# Antibody variants against plasmid stabilization system protein ParE

Our target was the plasmid stabilization system protein ParE, from Flavobacteriaceae.

Target sequence: MGKKIIWSPSSLRQLEIIHQDILQLSKSLKIADGFIDDIIKSTDILISQPDIYTLDDNKIKNDGSYRSYEIRTYQISYRILTHTIRIIRVRYSGKEPRQH

Starting antibody Fv, numbered sequentially along each chain: VH: QVQLQESGPGLVKPSQTLSLTCSFSGFSLSAIDLEVGWIRQPSGKGLEWLAYIDSSDNTGYNPSLKSRLTISKDTSKNQVSLKITSVTAADTAVYFCARLYINVADYWGQGTLVTVSS VL: DIQMTQSTSSLSASVGDRVTITCRASQRVWEWLAWYQQKPGKAVKLLIYYASYLQSGVPSRFSGSGSGTDYTLTISSLQQEDFATYFCQQFNFEPKTFGQGTKLEIK

Structure prediction before any mutation:
Amino acid sequence: MGKKIIWSPSSLRQLEIIHQDILQLSKSLKIADGFIDDIIKSTDILISQPDIYTLDDNKIKNDGSYRSYEIRTYQISYRILTHTIRIIRVRYSGKEPRQH
Amino acid sequence: QVQLQESGPGLVKPSQTLSLTCSFSGFSLSAIDLEVGWIRQPSGKGLEWLAYIDSSDNTGYNPSLKSRLTISKDTSKNQVSLKITSVTAADTAVYFCARLYINVADYWGQGTLVTVSS
Amino acid sequence: DIQMTQSTSSLSASVGDRVTITCRASQRVWEWLAWYQQKPGKAVKLLIYYASYLQSGVPSRFSGSGSGTDYTLTISSLQQEDFATYFCQQFNFEPKTFGQGTKLEIK
């Protein structure tokens, strides 16, 4: 049985901003919803393969539990815990990496 | 054991500022996934989310009330406070504070009634 | 704002009945939804989070399900202590919003 996917408050807020931005640009709720669907579905593999992606080199004092990957030009940062996968940040990956 | 308790004035006159305090125990507002927030319920009506604050002083406010709301915390006292300015009879309600863990209100106080009356 | 609609405001049932309470969102909420139980004079109690996860200490007769815009809370065999008002709440997009509640009453 795999781990639960749990989203931090900040990561849900970031998804809302992404949704609003795409809706404004595309004028389509279907397109905006589709981006959110793809981001959420991209996390499904983490349930069975939590360490499939590389360590997050931008995480200050990473103890080996912080990882990240990219989907649809967004970087997804997550933490592997005993019973959960914690999604901690979703941001546009076109910006230069920053420490966090 | 996680516990939260609201305290407030009971009665407030219209146009004044309502001040509420949530005192909590059994946790500290220091973990990144924890927040404390305020919900209200007018008599015989539904619940309305007001505001919340996290360990890093990030706040969220209900947009329909944002201009009148201020949430703040005192981490050393395990307290979170809410102020509502320019109150009217529509602000009469039971006010609850709650702990949010990963976006979900997992522990609530018992509520405190505030009546706005001249 | 995402509106949460509980189409039934009051429901009568007997001890031992299977009860289903429904909640509809005005747009998708991707299972970021919780169910709460409220009794007069008592602290509100979290039952279900993330649409289907049972909160620690909540009896297994409570279950949640749904996706997209349609969600349900089920009580498989109603007990005396389950007569209360039940609220759904989305925490997908701000502001967090509640359904108006379903009062479960003794038949």

Whatever is said here about structures and binding came from a model that predicts structures, and none of it was measured at the bench.

## Design 1: VL E94->S

We begin with VL E94->S, which was predicted to bind far more weakly than the starting antibody. In CDR-L3, the glutamate had formed a backbone hydrogen bond with target E16, a helix residue. With serine there, the model could not place the antibody reliably.

You might have expected that removing an acid near another acid would help, especially since serine can make the same backbone bond. The contacts did not explain this result. The starting antibody remained the parent sequence, the best so far and the basis for the next design.

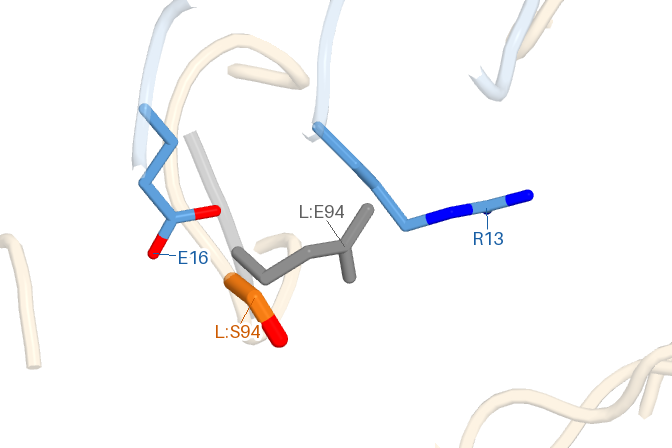
VL E94->S is shown with the old side chain in gray, the new one in orange, and target R13 and E16 in blue. In every panel, a dashed line is a polar contact in that particular model; the text follows the consensus of the predictions, so the two can differ.

## Design 2: VL Y53->D / VL E94->S

The pair VL Y53->D / VL E94->S was predicted to bind far more tightly than the parent sequence. In CDR-L2, the tyrosine had rested against K4 on a target strand, and the aspartate formed a salt bridge with that lysine. VL Y50 also came against target K4, while VL Y49 lost its hydrogen bond to it. VL S94 kept the backbone bond with target E16 and added a further hydrogen bond to that residue.

Notice that only the aspartate separated this design from the previous one. Perhaps the charge pair steadied an arrangement in which the serine could be useful. Both mutations were carried forward as the new parent sequence.

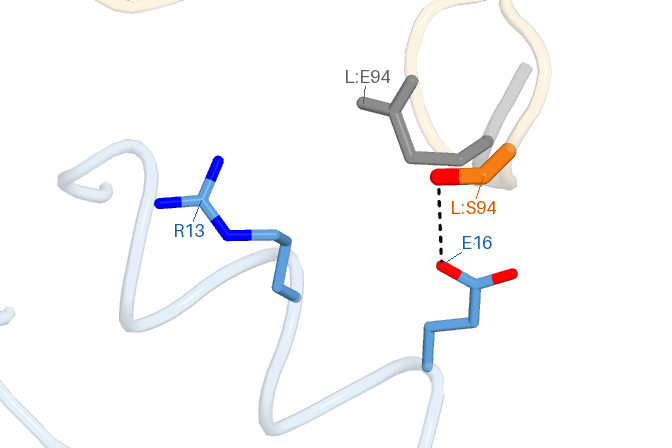
VL E94->S is seen beside target R13 and E16.

## Design 3: VH I102->E / VL F91->V

With VH I102->E / VL F91->V, the antibody was predicted to bind much more weakly, so the parent sequence stayed. The isoleucine in CDR-H3 had lain against target I6 and R86, and the phenylalanine in CDR-L3 had just grazed target L12. The variant had no dependable binding geometry.

A glutamate near an arginine sounds attractive, but it would also have brought a charge up to hydrophobic target I6. Valine, meanwhile, may have been too short to reach target L12. Either mutation could have been responsible.

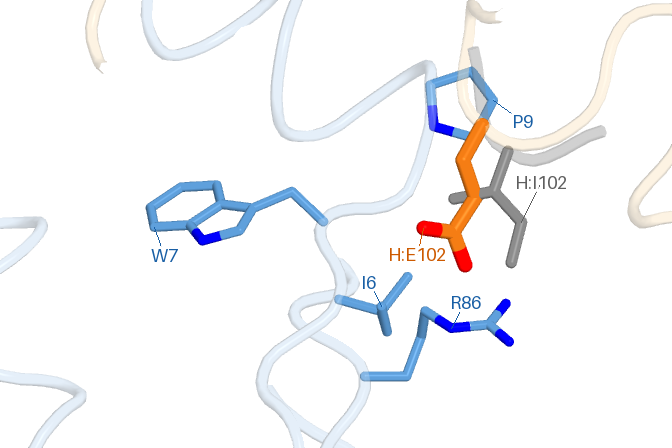
VH I102->E is overlaid on the pose of the parent sequence, with target I6, W7, P9 and R86.

## Design 4: VH E35->W

Next came VH E35->W, which was predicted to bind more weakly and was not kept. This CDR-H1 glutamate had made only glancing contact with target P9 and R13. Tryptophan sat more fully against the proline but no longer reached the arginine, and VH D33 gained close contact with target R86. One reading is that the extra packing did not repay the loss of an acid near a positive charge.

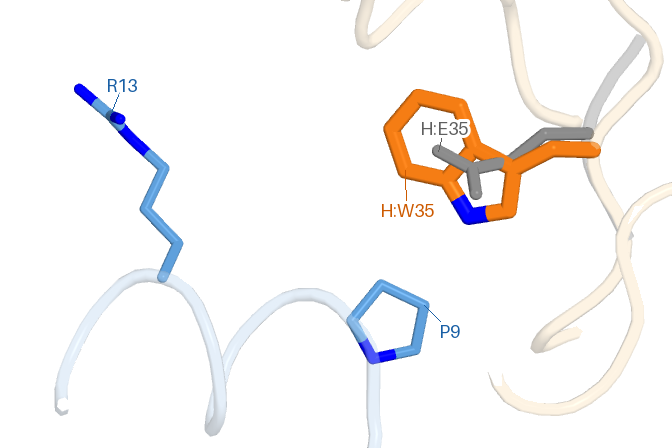
VH E35->W appears with target P9 and R13.

## Design 5: VH D33->L

For VH D33->L, the prediction was that it would bind far more weakly. The aspartate, also in CDR-H1, had formed a salt bridge with R86 on a target strand, and with leucine the model found no convincing complex. Leucine has roughly the shape of aspartate but no charge, which suggested that this parent sequence depended on the charge pair. The aspartate stayed.

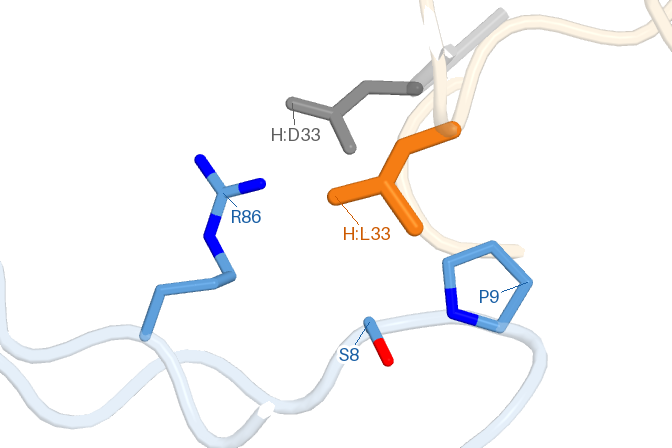
VH D33->L is laid onto the pose of the parent sequence, near target S8, P9 and R86.

## Design 6: VH D33->G / VH I102->F

Together, VH D33->G / VH I102->F gave a design predicted to bind much more weakly, and the parent sequence stood. Glycine removed the side chain that had paired with target R86, while phenylalanine put a larger group where isoleucine had met target I6 and R86. The antibody's placement was too uncertain to read new contacts, and this design alone could not separate lost charge from added bulk.

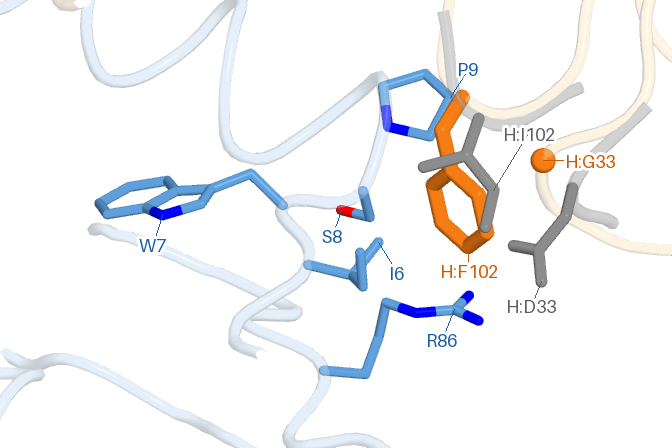
VH D33->G / VH I102->F is superimposed on the pose of the parent sequence, with target I6, W7, S8, P9 and R86.

## Design 7: VL W32->F / VL F93->I

In the light chain, VL W32->F / VL F93->I was predicted to bind about as tightly as the parent sequence. The CDR-L1 tryptophan had covered a hydrophobic patch of target W7, L12, L15 and I40, and the smaller phenylalanine reached the same residues. In CDR-L3, isoleucine kept the contact with target E16 but gave up target H19.

Elsewhere, VL Y50 settled against target W7 and hydrogen-bonded to its backbone, and VH D33 added packing with target R86. Gains and losses may have cancelled. The parent sequence was unchanged.

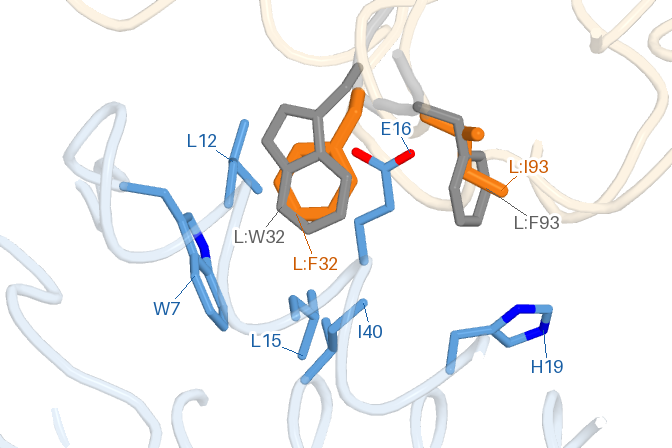
VL W32->F / VL F93->I is shown among target W7, L12, L15, E16, H19 and I40.

## Design 8: VL F93->L

The single mutation VL F93->L was predicted to make the antibody bind far more weakly, and it was dropped. Phenylalanine had spanned target E16 and H19, about a helical turn apart, whereas leucine touched only E16.

A flat ring plausibly suited the histidine better. But remember that isoleucine had lost the same contact in a design that held level, so this loss did not explain the size of the fall. Side-chain shape or the accompanying VL W32->F may have made the difference.

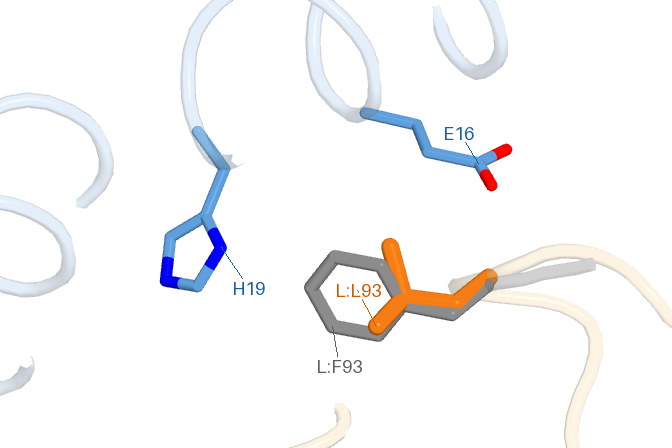
VL F93->L is drawn next to target E16 and H19.

## Design 9: VL W30->K

An antibody carrying VL W30->K was predicted to bind much more weakly. This CDR-L1 tryptophan had stretched along a target helix, over D33, I36, D37 and I40, with a hydrogen bond to target D37. The lysine variant yielded no trustworthy arrangement.

Why would a positive charge not suit those acids? Probably because the neighbouring isoleucines called for a broad hydrophobic surface, which an indole supplies while still donating a hydrogen bond. The tryptophan was retained.

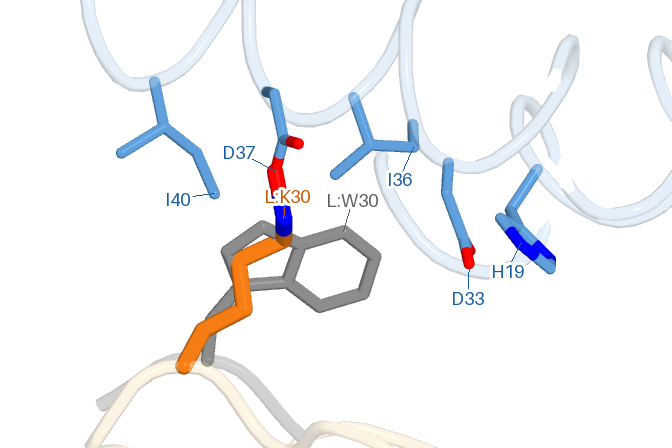
VL W30->K is shown with target H19, D33, I36, D37 and I40.

## Design 10: VH D33->G

Taken alone, VH D33->G was predicted to bind far more weakly than the parent sequence, which was kept. Glycine could not supply the salt bridge to target R86, and the model did not settle on a binding mode. Leucine and glycine had now fared alike, pointing to the missing charge as the likely cause. This mutation was also enough to account for design 6, leaving the effect of VH I102->F unresolved.

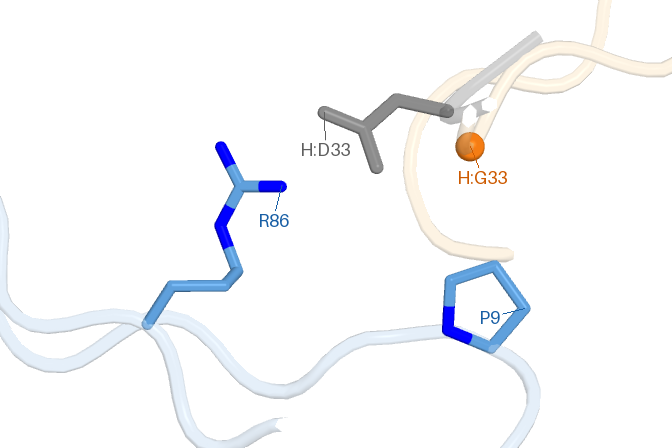
VH D33->G is placed on the pose of the parent sequence, beside target P9 and R86.

## Design 11: VL F91->L / VL S94->R

The CDR-L3 pair VL F91->L / VL S94->R was predicted to bind more weakly. Leucine brushed target L12 much as phenylalanine had. Arginine preserved the backbone bond with target E16 but lost the serine's additional hydrogen bond, and it lay against target R13, bringing like charges together. VL Y50 also slipped off target K4.

Repulsion was a reasonable suspect, although the leucine could have contributed. Neither mutation went forward.

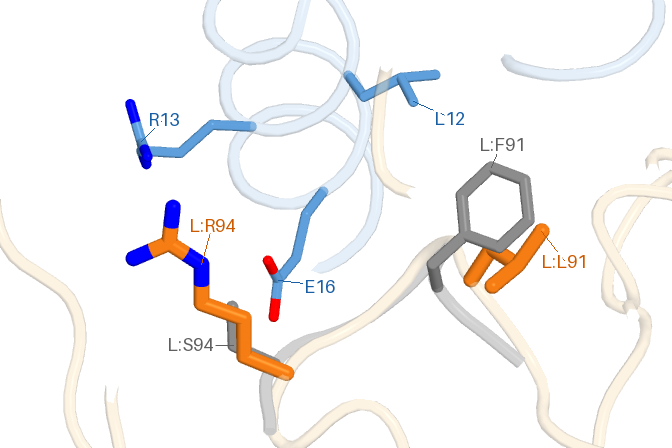
VL F91->L / VL S94->R appears alongside target L12, R13 and E16.

## Design 12: VH N103->W / VL D53->W

With VH N103->W / VL D53->W, the design was predicted to bind far more weakly, leaving the parent sequence in place. The CDR-H3 asparagine had hydrogen-bonded to the backbone of target W7 and leaned on target P9, while the VL aspartate had paired with target K4. No reliable complex emerged for the variant.

A site so close to the target backbone may have had no room for tryptophan. The salt bridge was removed at the same time, however, so we cannot divide the blame.

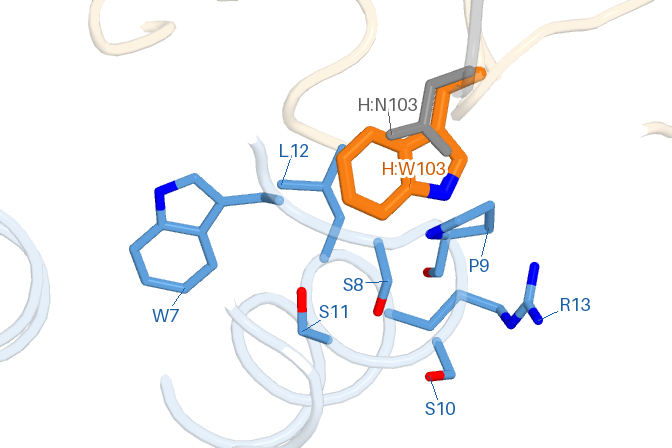
VH N103->W is overlaid on the pose of the parent sequence, along target W7 through R13.

## Design 13: VL N92->F

Then came VL N92->F, which was predicted to bind far more tightly. The asparagine in CDR-L3 had only skimmed target L12 and E16. Phenylalanine nestled against both and reached target L15, and VL W30 picked up contact with target H19.

Here the credit belonged to a single mutation. The likely reason was that a ring covered hydrophobic helix surface that the small polar side chain had left unused, next to the patch under VL W32. This design became the parent sequence.

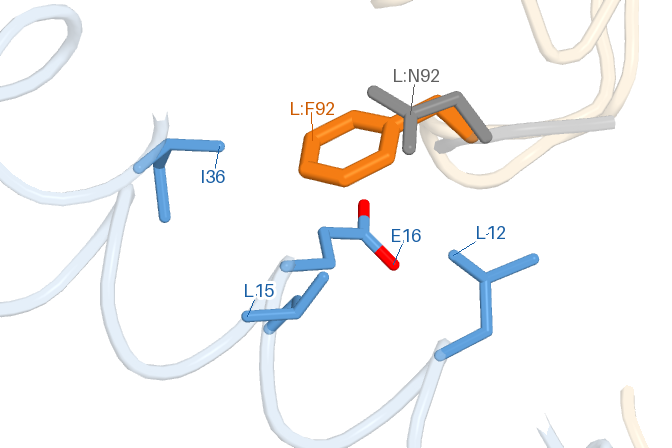
VL N92->F is shown with target L12, L15, E16 and I36.

## Design 14: VH I102->F / VL W32->F / VL D53->Y

The combination VH I102->F / VL W32->F / VL D53->Y was predicted to bind more tightly than that new parent sequence. VH I102 had by now touched only target I6, whereas phenylalanine extended across target I6, W7, S8 and R86. VL F32 covered the same patch as the tryptophan. The restored VL Y53 traded the salt bridge for packing against target K4 and a hydrogen bond to the backbone of target I5.

The neighbours shifted too. VH D33 lost its salt bridge to target R86, and VH Y101 hydrogen-bonded to that arginine instead. VH E35 moved against target P9, while VH N103 left the proline and regained its bond to the target W7 backbone.

So both salt bridges could be given up in this setting, perhaps because other contacts replaced them. No one mutation could claim the gain, and all three entered the parent sequence.

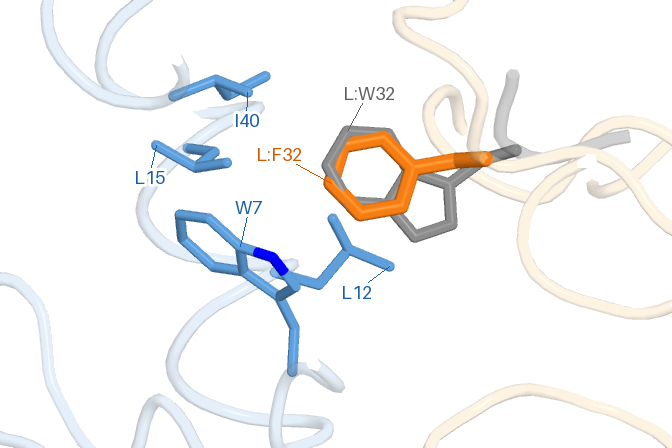
VL W32->F is seen among target W7, L12, L15 and I40.

## Design 15: VH N103->L / VL W30->Y / VL F93->K

For VH N103->L / VL W30->Y / VL F93->K, the model predicted that the antibody would bind more weakly. Leucine kept the contact with target L12 and added P9, but could not make the asparagine's bond to the target W7 backbone. Tyrosine still covered target I36 and I40, but hydrogen-bonded to target D33 instead of D37 and no longer reached H19. Lysine lay against target E16, where the phenylalanine had met target H19.

VL F92 also lost target L15 and E16, and VH E35 lost target P9. The cost may have been spread over several sites, and none of these mutations was kept.

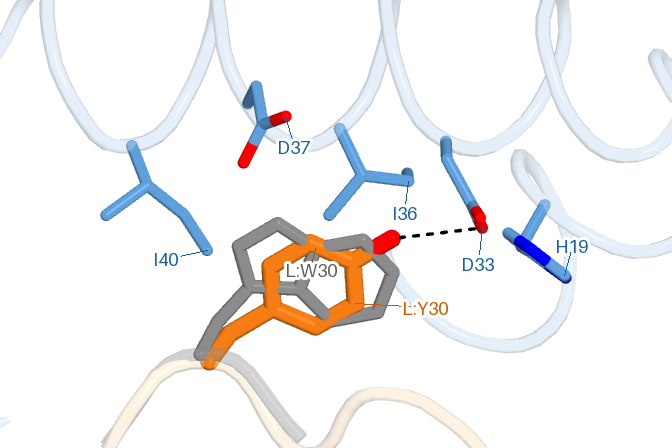
VL W30->Y is drawn with target H19, D33, I36, D37 and I40.

## The resulting sequence and what ParE asked of a binder

The best overall was design 14, predicted to bind far more tightly than the starting antibody. It differed from the start by VH I102->F / VL W32->F / VL N92->F / VL E94->S, and its interface was modelled with confidence.

Final sequence: VH: QVQLQESGPGLVKPSQTLSLTCSFSGFSLSAIDLEVGWIRQPSGKGLEWLAYIDSSDNTGYNPSLKSRLTISKDTSKNQVSLKITSVTAADTAVYFCARLYFNVADYWGQGTLVTVSS VL: DIQMTQSTSSLSASVGDRVTITCRASQRVWEFLAWYQQKPGKAVKLLIYYASYLQSGVPSRFSGSGSGTDYTLTISSLQQEDFATYFCQQFFFSPKTFGQGTKLEIK

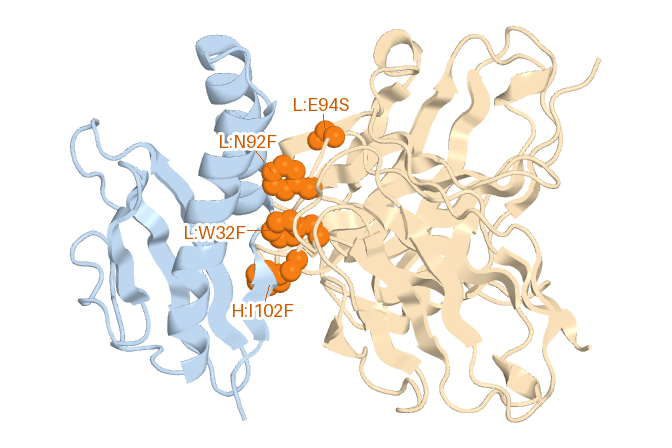
The whole final complex is shown with the target in pale blue, the antibody in pale orange, and side chains that differ from the start as orange spheres.

So what should you take away? Over the target helices, the predictions favored aromatic side chains. VL W30 covered target I36 and I40 while bonding to D37, VL F92 lay over target L12, L15, E16 and I36, and VL F93 met target H19. At VL position 32, either phenylalanine or tryptophan covered the patch around target W7.

Along the target strand from K4 to W7, they favored rings combined with hydrogen bonds to the backbone. VH F102 supplied packing, VL Y50 and Y53 supplied both, and VH N103 offered a compact polar side chain.

The target's charged residues were best served by complementary partners. In the final model, VL R28 paired with target D37, VH E35 with target R13, and the small VL S94 hydrogen-bonded to target E16, although that serine was favored only in company with other mutations. Target R86 had a polar partner in either VH D33 or VH Y101.

The predictions argued against lysine at VL 30, leucine at VL 93, tryptophan at VH 35, and removing VH D33 while it held target R86. Less certainly, since these came with other mutations, they disfavored arginine at VL 94, an acid at VH 102, and larger hydrophobic residues at VH 103. The clearest predicted gain from a single mutation came from giving a lightly touched hydrophobic surface a ring to cover it.